The surface that the binder covered on this target, a DUF1801 domain-containing protein from Deinococcus cavernae, had two characters. One part was greasy, built from the start of the chain and a strand near its end. The other was a broad sheet face crowded with lysines and arginines. The structures were computed, and so was each effect, by comparing how a structure prediction model scored the interfaces; nothing here was measured, and whether any of these designs really binds is unknown.

Target sequence: MLFTQEEVNQRIQTDYEKLLRILPFEIREALKPVINDSEEVKIRFGRPLKIKHHGKWHKYDLVIRQDHLTDFRSRIDHIRDDNRAGIDGTGHRISRIPSADGKGTDGFNIRIARLYLISD

Starting binder, a 69-residue minibinder: KKQIYIVKMPPSDDPDDKNDNDDDDFFDAYKFFLSLVRRLARRKGFRLRKMRFYRTKNYYYIIIEFEEQ

Computed backbone of the complex, before any changes:
């Protein structure tokens, strides 16, 4: 067997940890207990944190502030001209959401790529 | 004997994300998983047989198939 279920589980958790480490503390703490069921994280200035579980968005008790956006932006190495970034060593994708005037950032989307082993 | 792995990721369908290029995001995730599995397969004597991708309404899937050398 090329990868055991345990090796797959270890990769999944390593990739989750790499995402969690770049999140602002309050967002990290909200995501950490639910990350195994999380598909996407939506971060918007002035709105509650939202996390997608099993195809459905759930609202969390944390209203996003500017310091959250500034902190998260500072931990992302490079954002491309199409507003896309990655997290080194993972398949996760980050999208920056420009403000309406194009001069700032209203938020981010984080899409979680997850590996599954399918037994033959 | 073959083994099948799946990578699952939601597409970018948020209306706030106006400059999205889903194909580029998909290919970046695809390249990462391809590099990972090729490195491990070489060490264990497995060979990548196929790597296919498709999109449904709700998710991108990468299907990775290995065979023993």
């Amino acid at each position: 067997m090329l990868f055991t279920q345990e090796e797959v589980n270890q990769r999944i958790q390593t990739d989750y940890e790499k995402l969690l480490r770049i999140l602002p503390f309050e967002i990290r703490e909200a995501l950490k207990p639910v990350i195994n069921d999380s598909e996407e994280v939506k971060i918007r200035f002035g709105r509650p944190l939202k996390i997608k579980h099993h195809g459905k968005w759930h609202k969390y008790d944390l209203v996003i502030r500017q310091d959250h956006l500034t902190d998260f932006r500072s931990r992302i190495d490079h954002i491309r001209d199409d507003n896309r970034a990655g997290i080194d060593g993972t398949g996760h994708r980050i999208s920056r959401i420009p403000s309406a005037d194009g001069k700032g950032t209203d938020g981010f989307n984080i899409r979680i790529a997850r590996l599954y082993l399918i037994s033959d | 004997k073959k083994q099948i792995y799946i990578v699952k990721m939601p597409p970018s369908d948020d209306p706030d994300d106006k400059n999205d290029n889903d194909d580029d995001d998909f290919f970046d995730a695809y390249k990462f998983f391809l590099s990972l599995v090729r490195r491990l397969a070489r060490r264990k004597g497995f060979r990548l047989r196929k790597m296919r991708f498709y999109r449904t309404k709700n998710y991108y899937y990468i299907i990775i198939e290995f065979e023993e050398q």

In the starting model, the binder's first strand ran along the target strand holding Y116 and I118, joined to it by backbone hydrogen bonds. Its first helix laid F32 and F33 near G91 of the target, and V37 and L40 against F3. Between strand and helix came a loop rich in aspartate, facing target residues such as K42, R44 and R84. Each mutant below was built on the running best, which at first was the starting design itself.

The first mutant was K8I/D14L. K8, in strand 1 of the binder, paired backbone to backbone with the target's R114 and packed on Y116. D14, in the acidic loop, made salt bridges with K42 and R44 and a hydrogen bond to N109. Relative to the running best, K8I/D14L was predicted to be detrimental to binding the target, so the starting design stayed in place. I8 kept both of K8's contacts, while L14 only packed on I97. The likely reason is that leucine has no charge to offer two basic residues, but the mutations were made together and the blame can't be assigned with certainty.

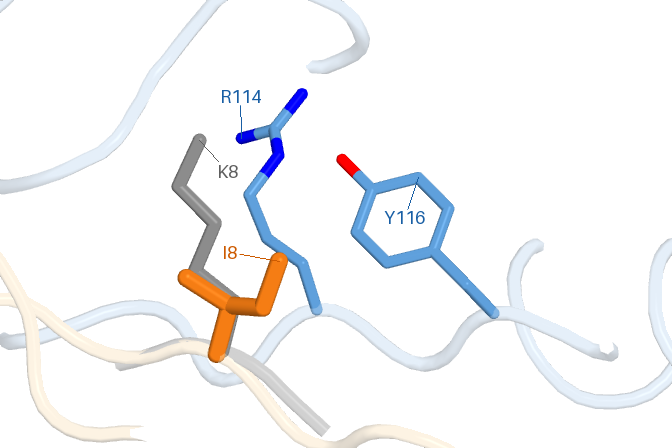
Close-up of K8I near target residues R114 and Y116, with the old side chain in gray, the new one in orange and the target's residues in blue. The close-ups each come from a single predicted structure, whose polar contacts are dashed; a bond that most other predictions lack is treated as absent in the text.

The next mutant was F32Y. F32 sat in helix 1 and packed on the target's G89, T90 and G91. Here's the takeaway for F32Y: predicted binding held steady, and the running best was unchanged. Y32 kept the same packing, and its side chain added a hydrogen bond to the backbone of G89. Tyrosine is phenylalanine plus a hydroxyl, so the similar result probably reflects a ring that stayed where it was, with little net value in the extra bond.

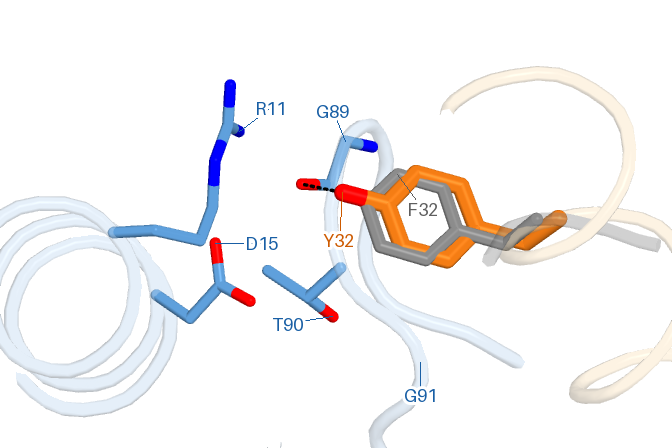
Close-up of F32Y, with target residues G89, T90 and G91 among those drawn.

Then came Y5L/K8R, both in strand 1. Y5 packed on the target's L2, F3 and L117, and its side chain hydrogen-bonded to the backbone of F3. K8 had the contacts already described. Binding verdict, Y5L/K8R in the binder: improved, by prediction, and this mutant became the running best. L5 packed on V8 and L117. R8 kept the backbone pairing with R114, packed on R114 and Y116, and added a hydrogen bond to Y116. Leucine suits a greasy patch and arginine can both pack and hydrogen-bond, so either mutation may have helped; the pair doesn't say which.

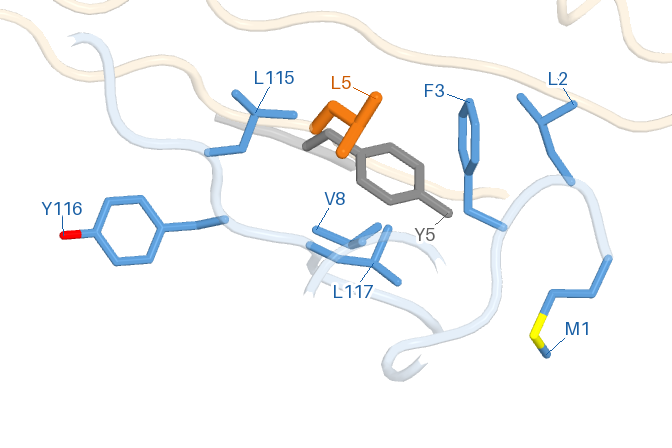
Close-up of Y5L, with target residues L2, F3, V8 and L117 among those drawn.

F32D returned to the helix position that packed on G89, T90 and G91, this time putting an acid in place of the ring. F32D was likely, relative to the running best, to be neutral for binding the target, according to the model, and it wasn't carried forward. D32 had no steady contact with the target, and the neighboring F33 lost its packing on G91 and A113. Since neither tyrosine nor aspartate shifted the prediction, the ring's packing here probably contributed little.

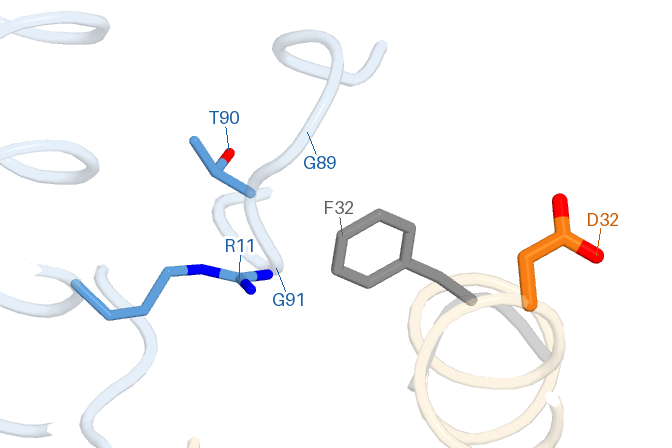
Close-up of F32D, with target residues G89, T90 and G91 among those drawn.

M9L/D14S changed two loop positions. M9 packed on the target's R93, R111 and A113, and D14 still held its salt bridges with K42 and R44 and its hydrogen bond to N109. Here's the takeaway for M9L/D14S: binding was predicted to deteriorate, so the running best stayed. L9 packed on the same three residues as M9. S14 kept only a hydrogen bond to K42, and D17 of the binder lost its salt bridge with R84. Serine is polar but uncharged, so the lost charge pairing is the likelier cause, though the two mutations weren't separated.

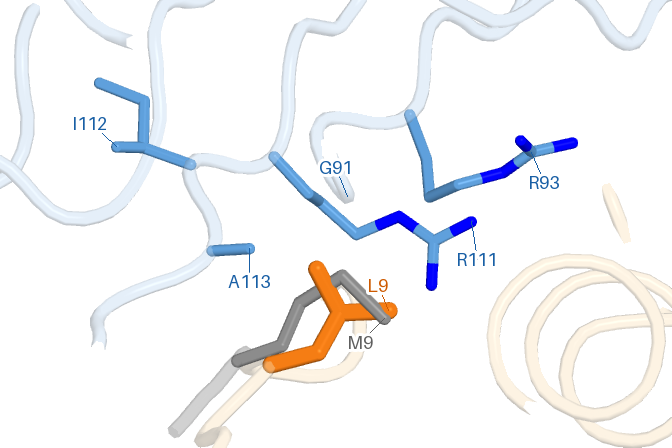
Close-up of M9L near target residues R93, R111 and A113.

D20E lengthened an acidic side chain in the loop. D20 had no steady contact with the target. Binding verdict, D20E in the binder: steady, as predicted by the model, and the running best stood. E20 made no steady contact either. The charge was unchanged and nothing lay within steady reach, which probably explains the flat result.

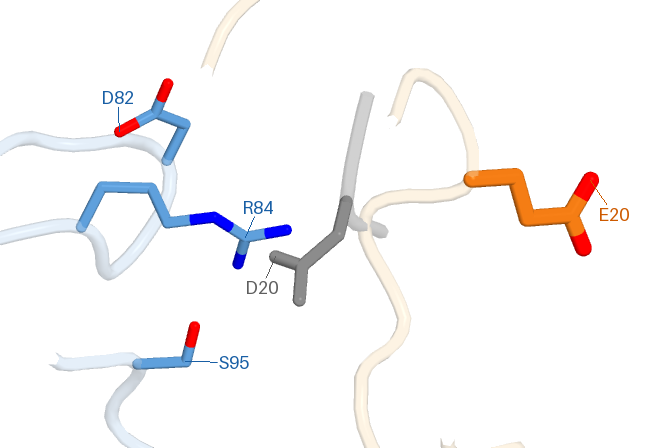
Close-up of D20E, with target residues D82, R84 and S95 drawn.

K44V fell near the end of helix 1. K44 packed on the target's L2, hydrogen-bonded through its side chain to the L2 backbone, and formed a salt bridge with E7. K44V was expected, relative to the running best, to be neutral for binding the target, and it was not adopted. V44 still packed on L2 but lost both polar contacts. Perhaps valine's greasy contact with L2 made up for the missing charge.

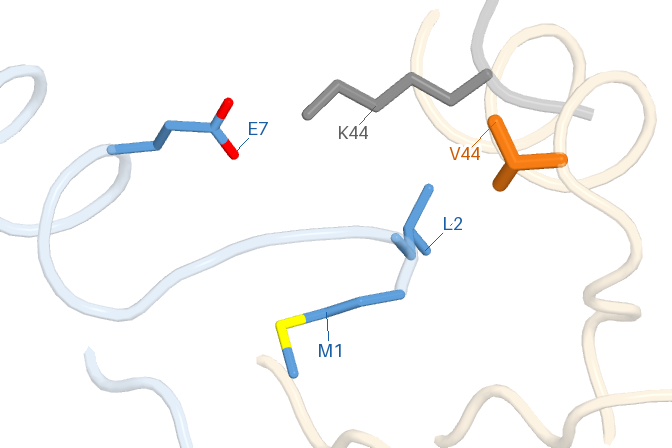
Close-up of K44V near target residues M1, L2 and E7.

N21D placed one more acid in the loop, at a position where N21 had no steady target contact. Here's the takeaway for N21D: predicted binding held steady, and the running best remained. D21 made no steady contact. An added negative charge might have been expected to suit such a basic target, but without a partner it apparently brought no net gain.

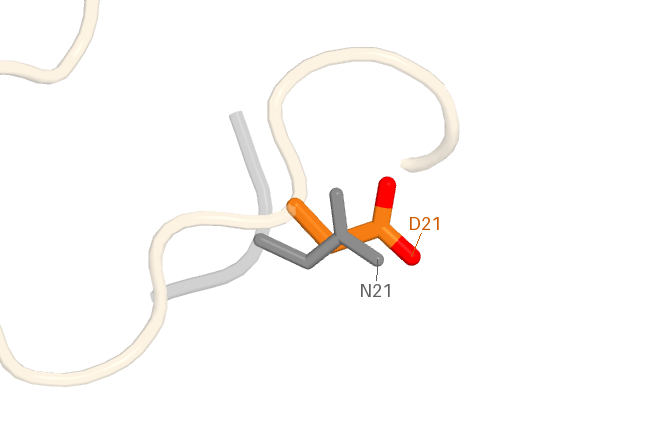
Close-up of N21D, where no target residue is close enough to be drawn.

R8E/E68Y paired a mutation in strand 1 with one in strand 3. R8 paired backbone to backbone with R114, packed on R114 and Y116, and hydrogen-bonded to Y116. E68 lay only at the fringe of the interface, near M1. Binding verdict, R8E/E68Y in the binder: worsened, in the model's estimate, and the running best was kept. E8 held on to the backbone pairing, the hydrogen bond and the packing on Y116, but not the packing on R114. Y68 stayed at the fringe, near M1 and L2. An acid beside R114 ought to be attractive, so the contacts don't explain the drop, and neither mutation can be singled out.

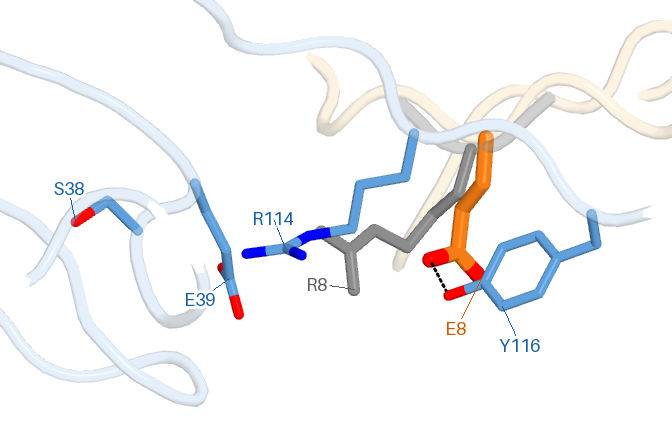
Close-up of R8E, with target residues S38, E39, R114 and Y116 drawn.

R43E reversed a charge on helix 1. R43 had no steady contact with the target. R43E was predicted, relative to the running best, to be beneficial for binding the target, and it was carried forward. E43 made no steady contact either, though the adjacent K44 gained backbone pairing with M1. Swapping a positive charge for a negative one may have eased long-range repulsion from a basic target, but that is tentative, since N21D also added negative charge without benefit.

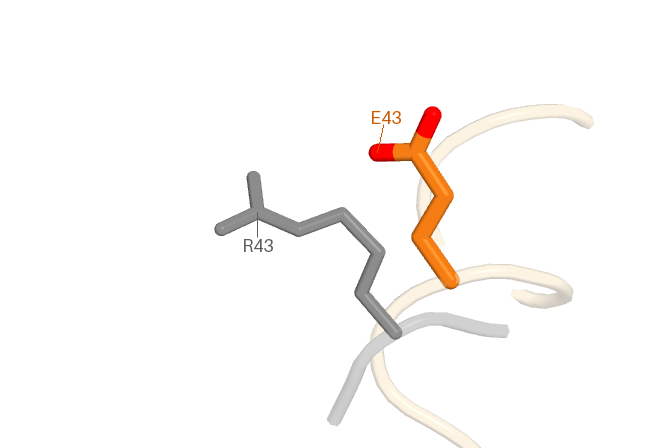
Close-up of R43E, where no target residue is close enough to be drawn.

D25E lengthened an acid that was already at work. D25, in helix 1, made salt bridges with R84 and R111 and packed on R93. Here's the takeaway for D25E: binding was predicted to deteriorate, and the running best held its place. E25 kept both salt bridges and packed on R84 and R111, but lost the contact with R93. With the charge unchanged, the extra length was probably the problem.

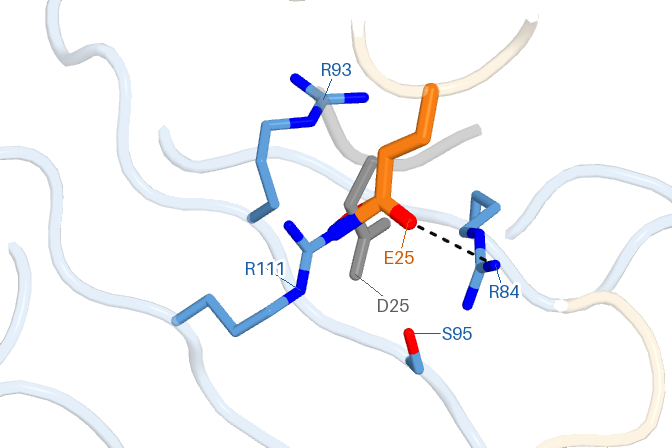
Close-up of D25E, with target residues R84, R93 and R111 among those drawn.

Q3L made the start of strand 1 greasy. Q3 packed on L2, F3 and L117, and hydrogen-bonded through its side chain to the backbone of F3 and to S119. Binding verdict, Q3L in the binder: much worsened, by prediction, and it was dropped. L3 packed only on S119. Leucine's side chain can't hydrogen-bond, so the loss of those bonds, along with most of the packing, likely explains the large fall.

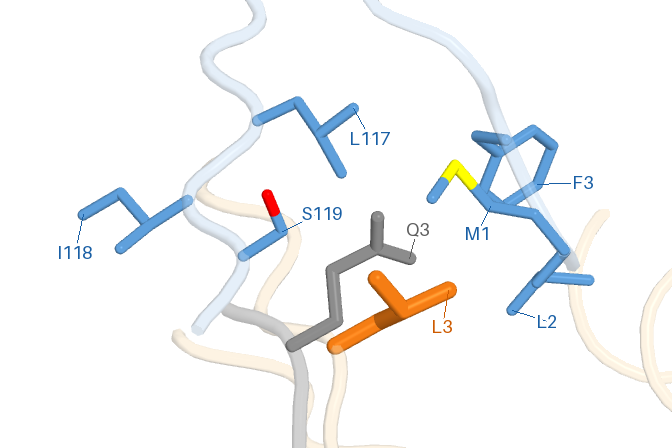
Close-up of Q3L, with target residues L2, F3, L117 and S119 among those drawn.

R8P put a proline into strand 1, where R8 had the backbone pairing with R114 and the side-chain contacts with R114 and Y116 noted earlier. R8P was likely, relative to the running best, to be beneficial for binding the target, the model predicted, and it became the new running best. P8 still packed on R114 and Y116, but the backbone pairing and the hydrogen bond to Y116 were gone. Proline's stiffness might have helped, yet the listed contacts don't account for the gain.

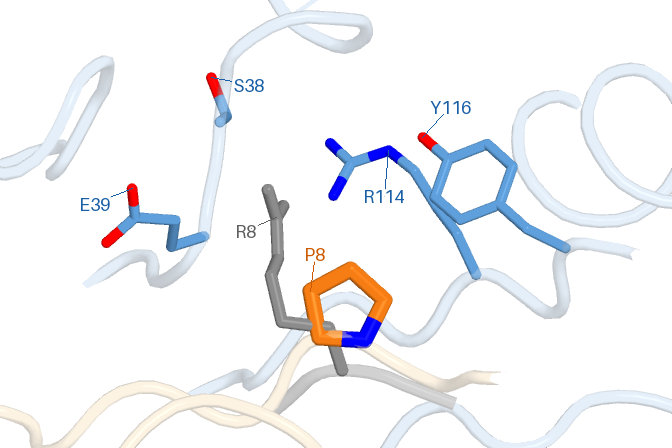
Close-up of R8P, with target residues S38, E39, R114 and Y116 drawn.

L36F enlarged a greasy side chain on helix 1. L36 packed on the target's R11. Here's the takeaway for L36F: predicted binding deteriorated badly, and the running best stayed. F36 packed on both F3 and R11, while P8, P10 and P11 of the binder each lost a contact with the target. The bulkier ring may have fitted poorly and disturbed the rest of the interface.

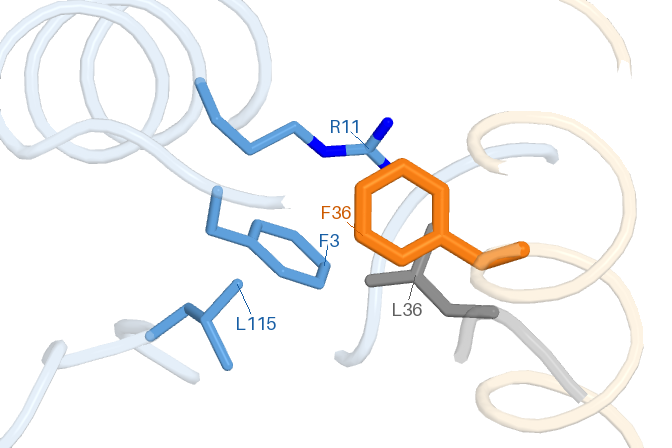
Close-up of L36F near target residues F3, R11 and L115.

R39W replaced a charged residue on the same helix. R39 sat close to the target's R11, like charge near like. Binding verdict, R39W in the binder: severely worsened, by prediction, and it was not kept. W39 had no steady target contact. Relief from the repulsion evidently didn't pay; a large aromatic without a partner on the target may be a poor use of the position, but the contacts leave the size of the drop unexplained.

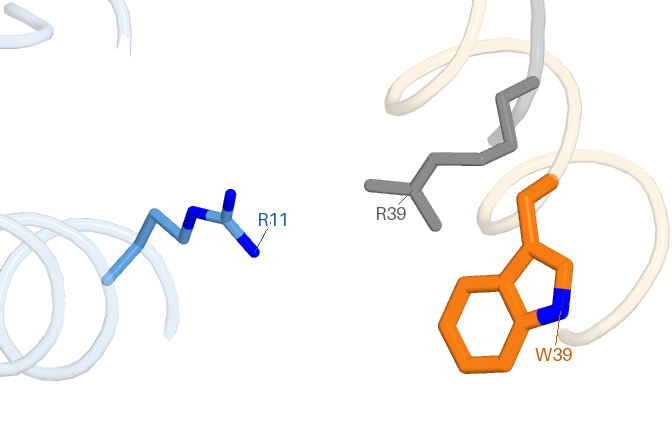
Close-up of R39W near target residue R11.

Y59F removed a hydroxyl from strand 3. Y59 had touched E39 in the starting model, but in the running best it had no steady target contact. Y59F was predicted, relative to the running best, to be neutral for binding the target, so it was not carried forward. F59 made no steady contact either, and a hydroxyl with no partner probably had little to lose.

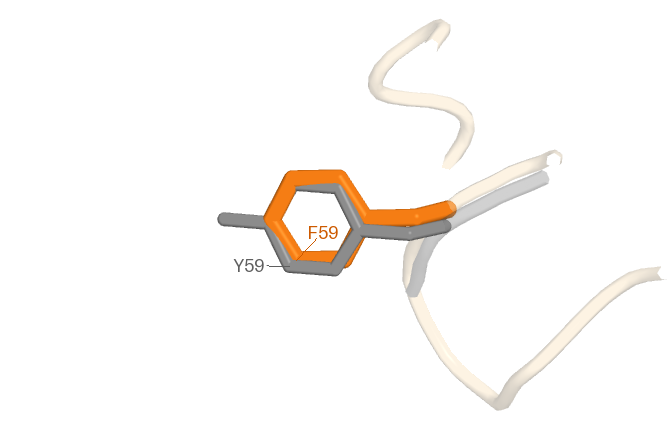
Close-up of Y59F, where no target residue is close enough to be drawn.

The overall best was therefore the mutant carrying Y5L, R43E and proline at position 8, predicted to bind far better than the starting design.

Final binder: KKQILIVPMPPSDDPDDKNDNDDDDFFDAYKFFLSLVRRLAREKGFRLRKMRFYRTKNYYYIIIEFEEQ

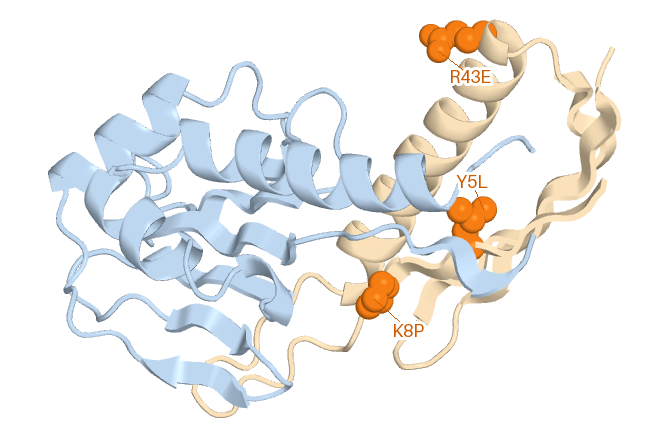
The whole final complex, with the target in pale blue, the binder in pale orange and the side chains that differ from the start as orange spheres.

What this target wanted, as far as the predictions go, was a binder with a different chemistry for each region. Along the strand, position 3 favored a polar side chain able to hydrogen-bond, as glutamine did with the backbone of L2 and F3; leucine was to be avoided. Leucine at position 5 suited the greasy patch around F3 and L117, though its gain came together with K8R. Position 8 favored proline over arginine, for reasons still unclear.

Facing the basic residues, the predictions favored acids. D25 met R84 and R111, and aspartate did better there than the longer glutamate. D14 met K42 and K50 in the final model; leucine and serine both accompanied losses, but each came with a second mutation. D17 and D28 also made salt bridges, although neither was tested. On the helix, position 36 favored leucine over the bulkier phenylalanine, and position 39 favored arginine over tryptophan, even with R11 close by. Glutamate was preferred to arginine at position 43, without touching the target. Positions 20, 21, 32, 44 and 59 tolerated the changes tried, which makes them reasonable places to vary for other purposes.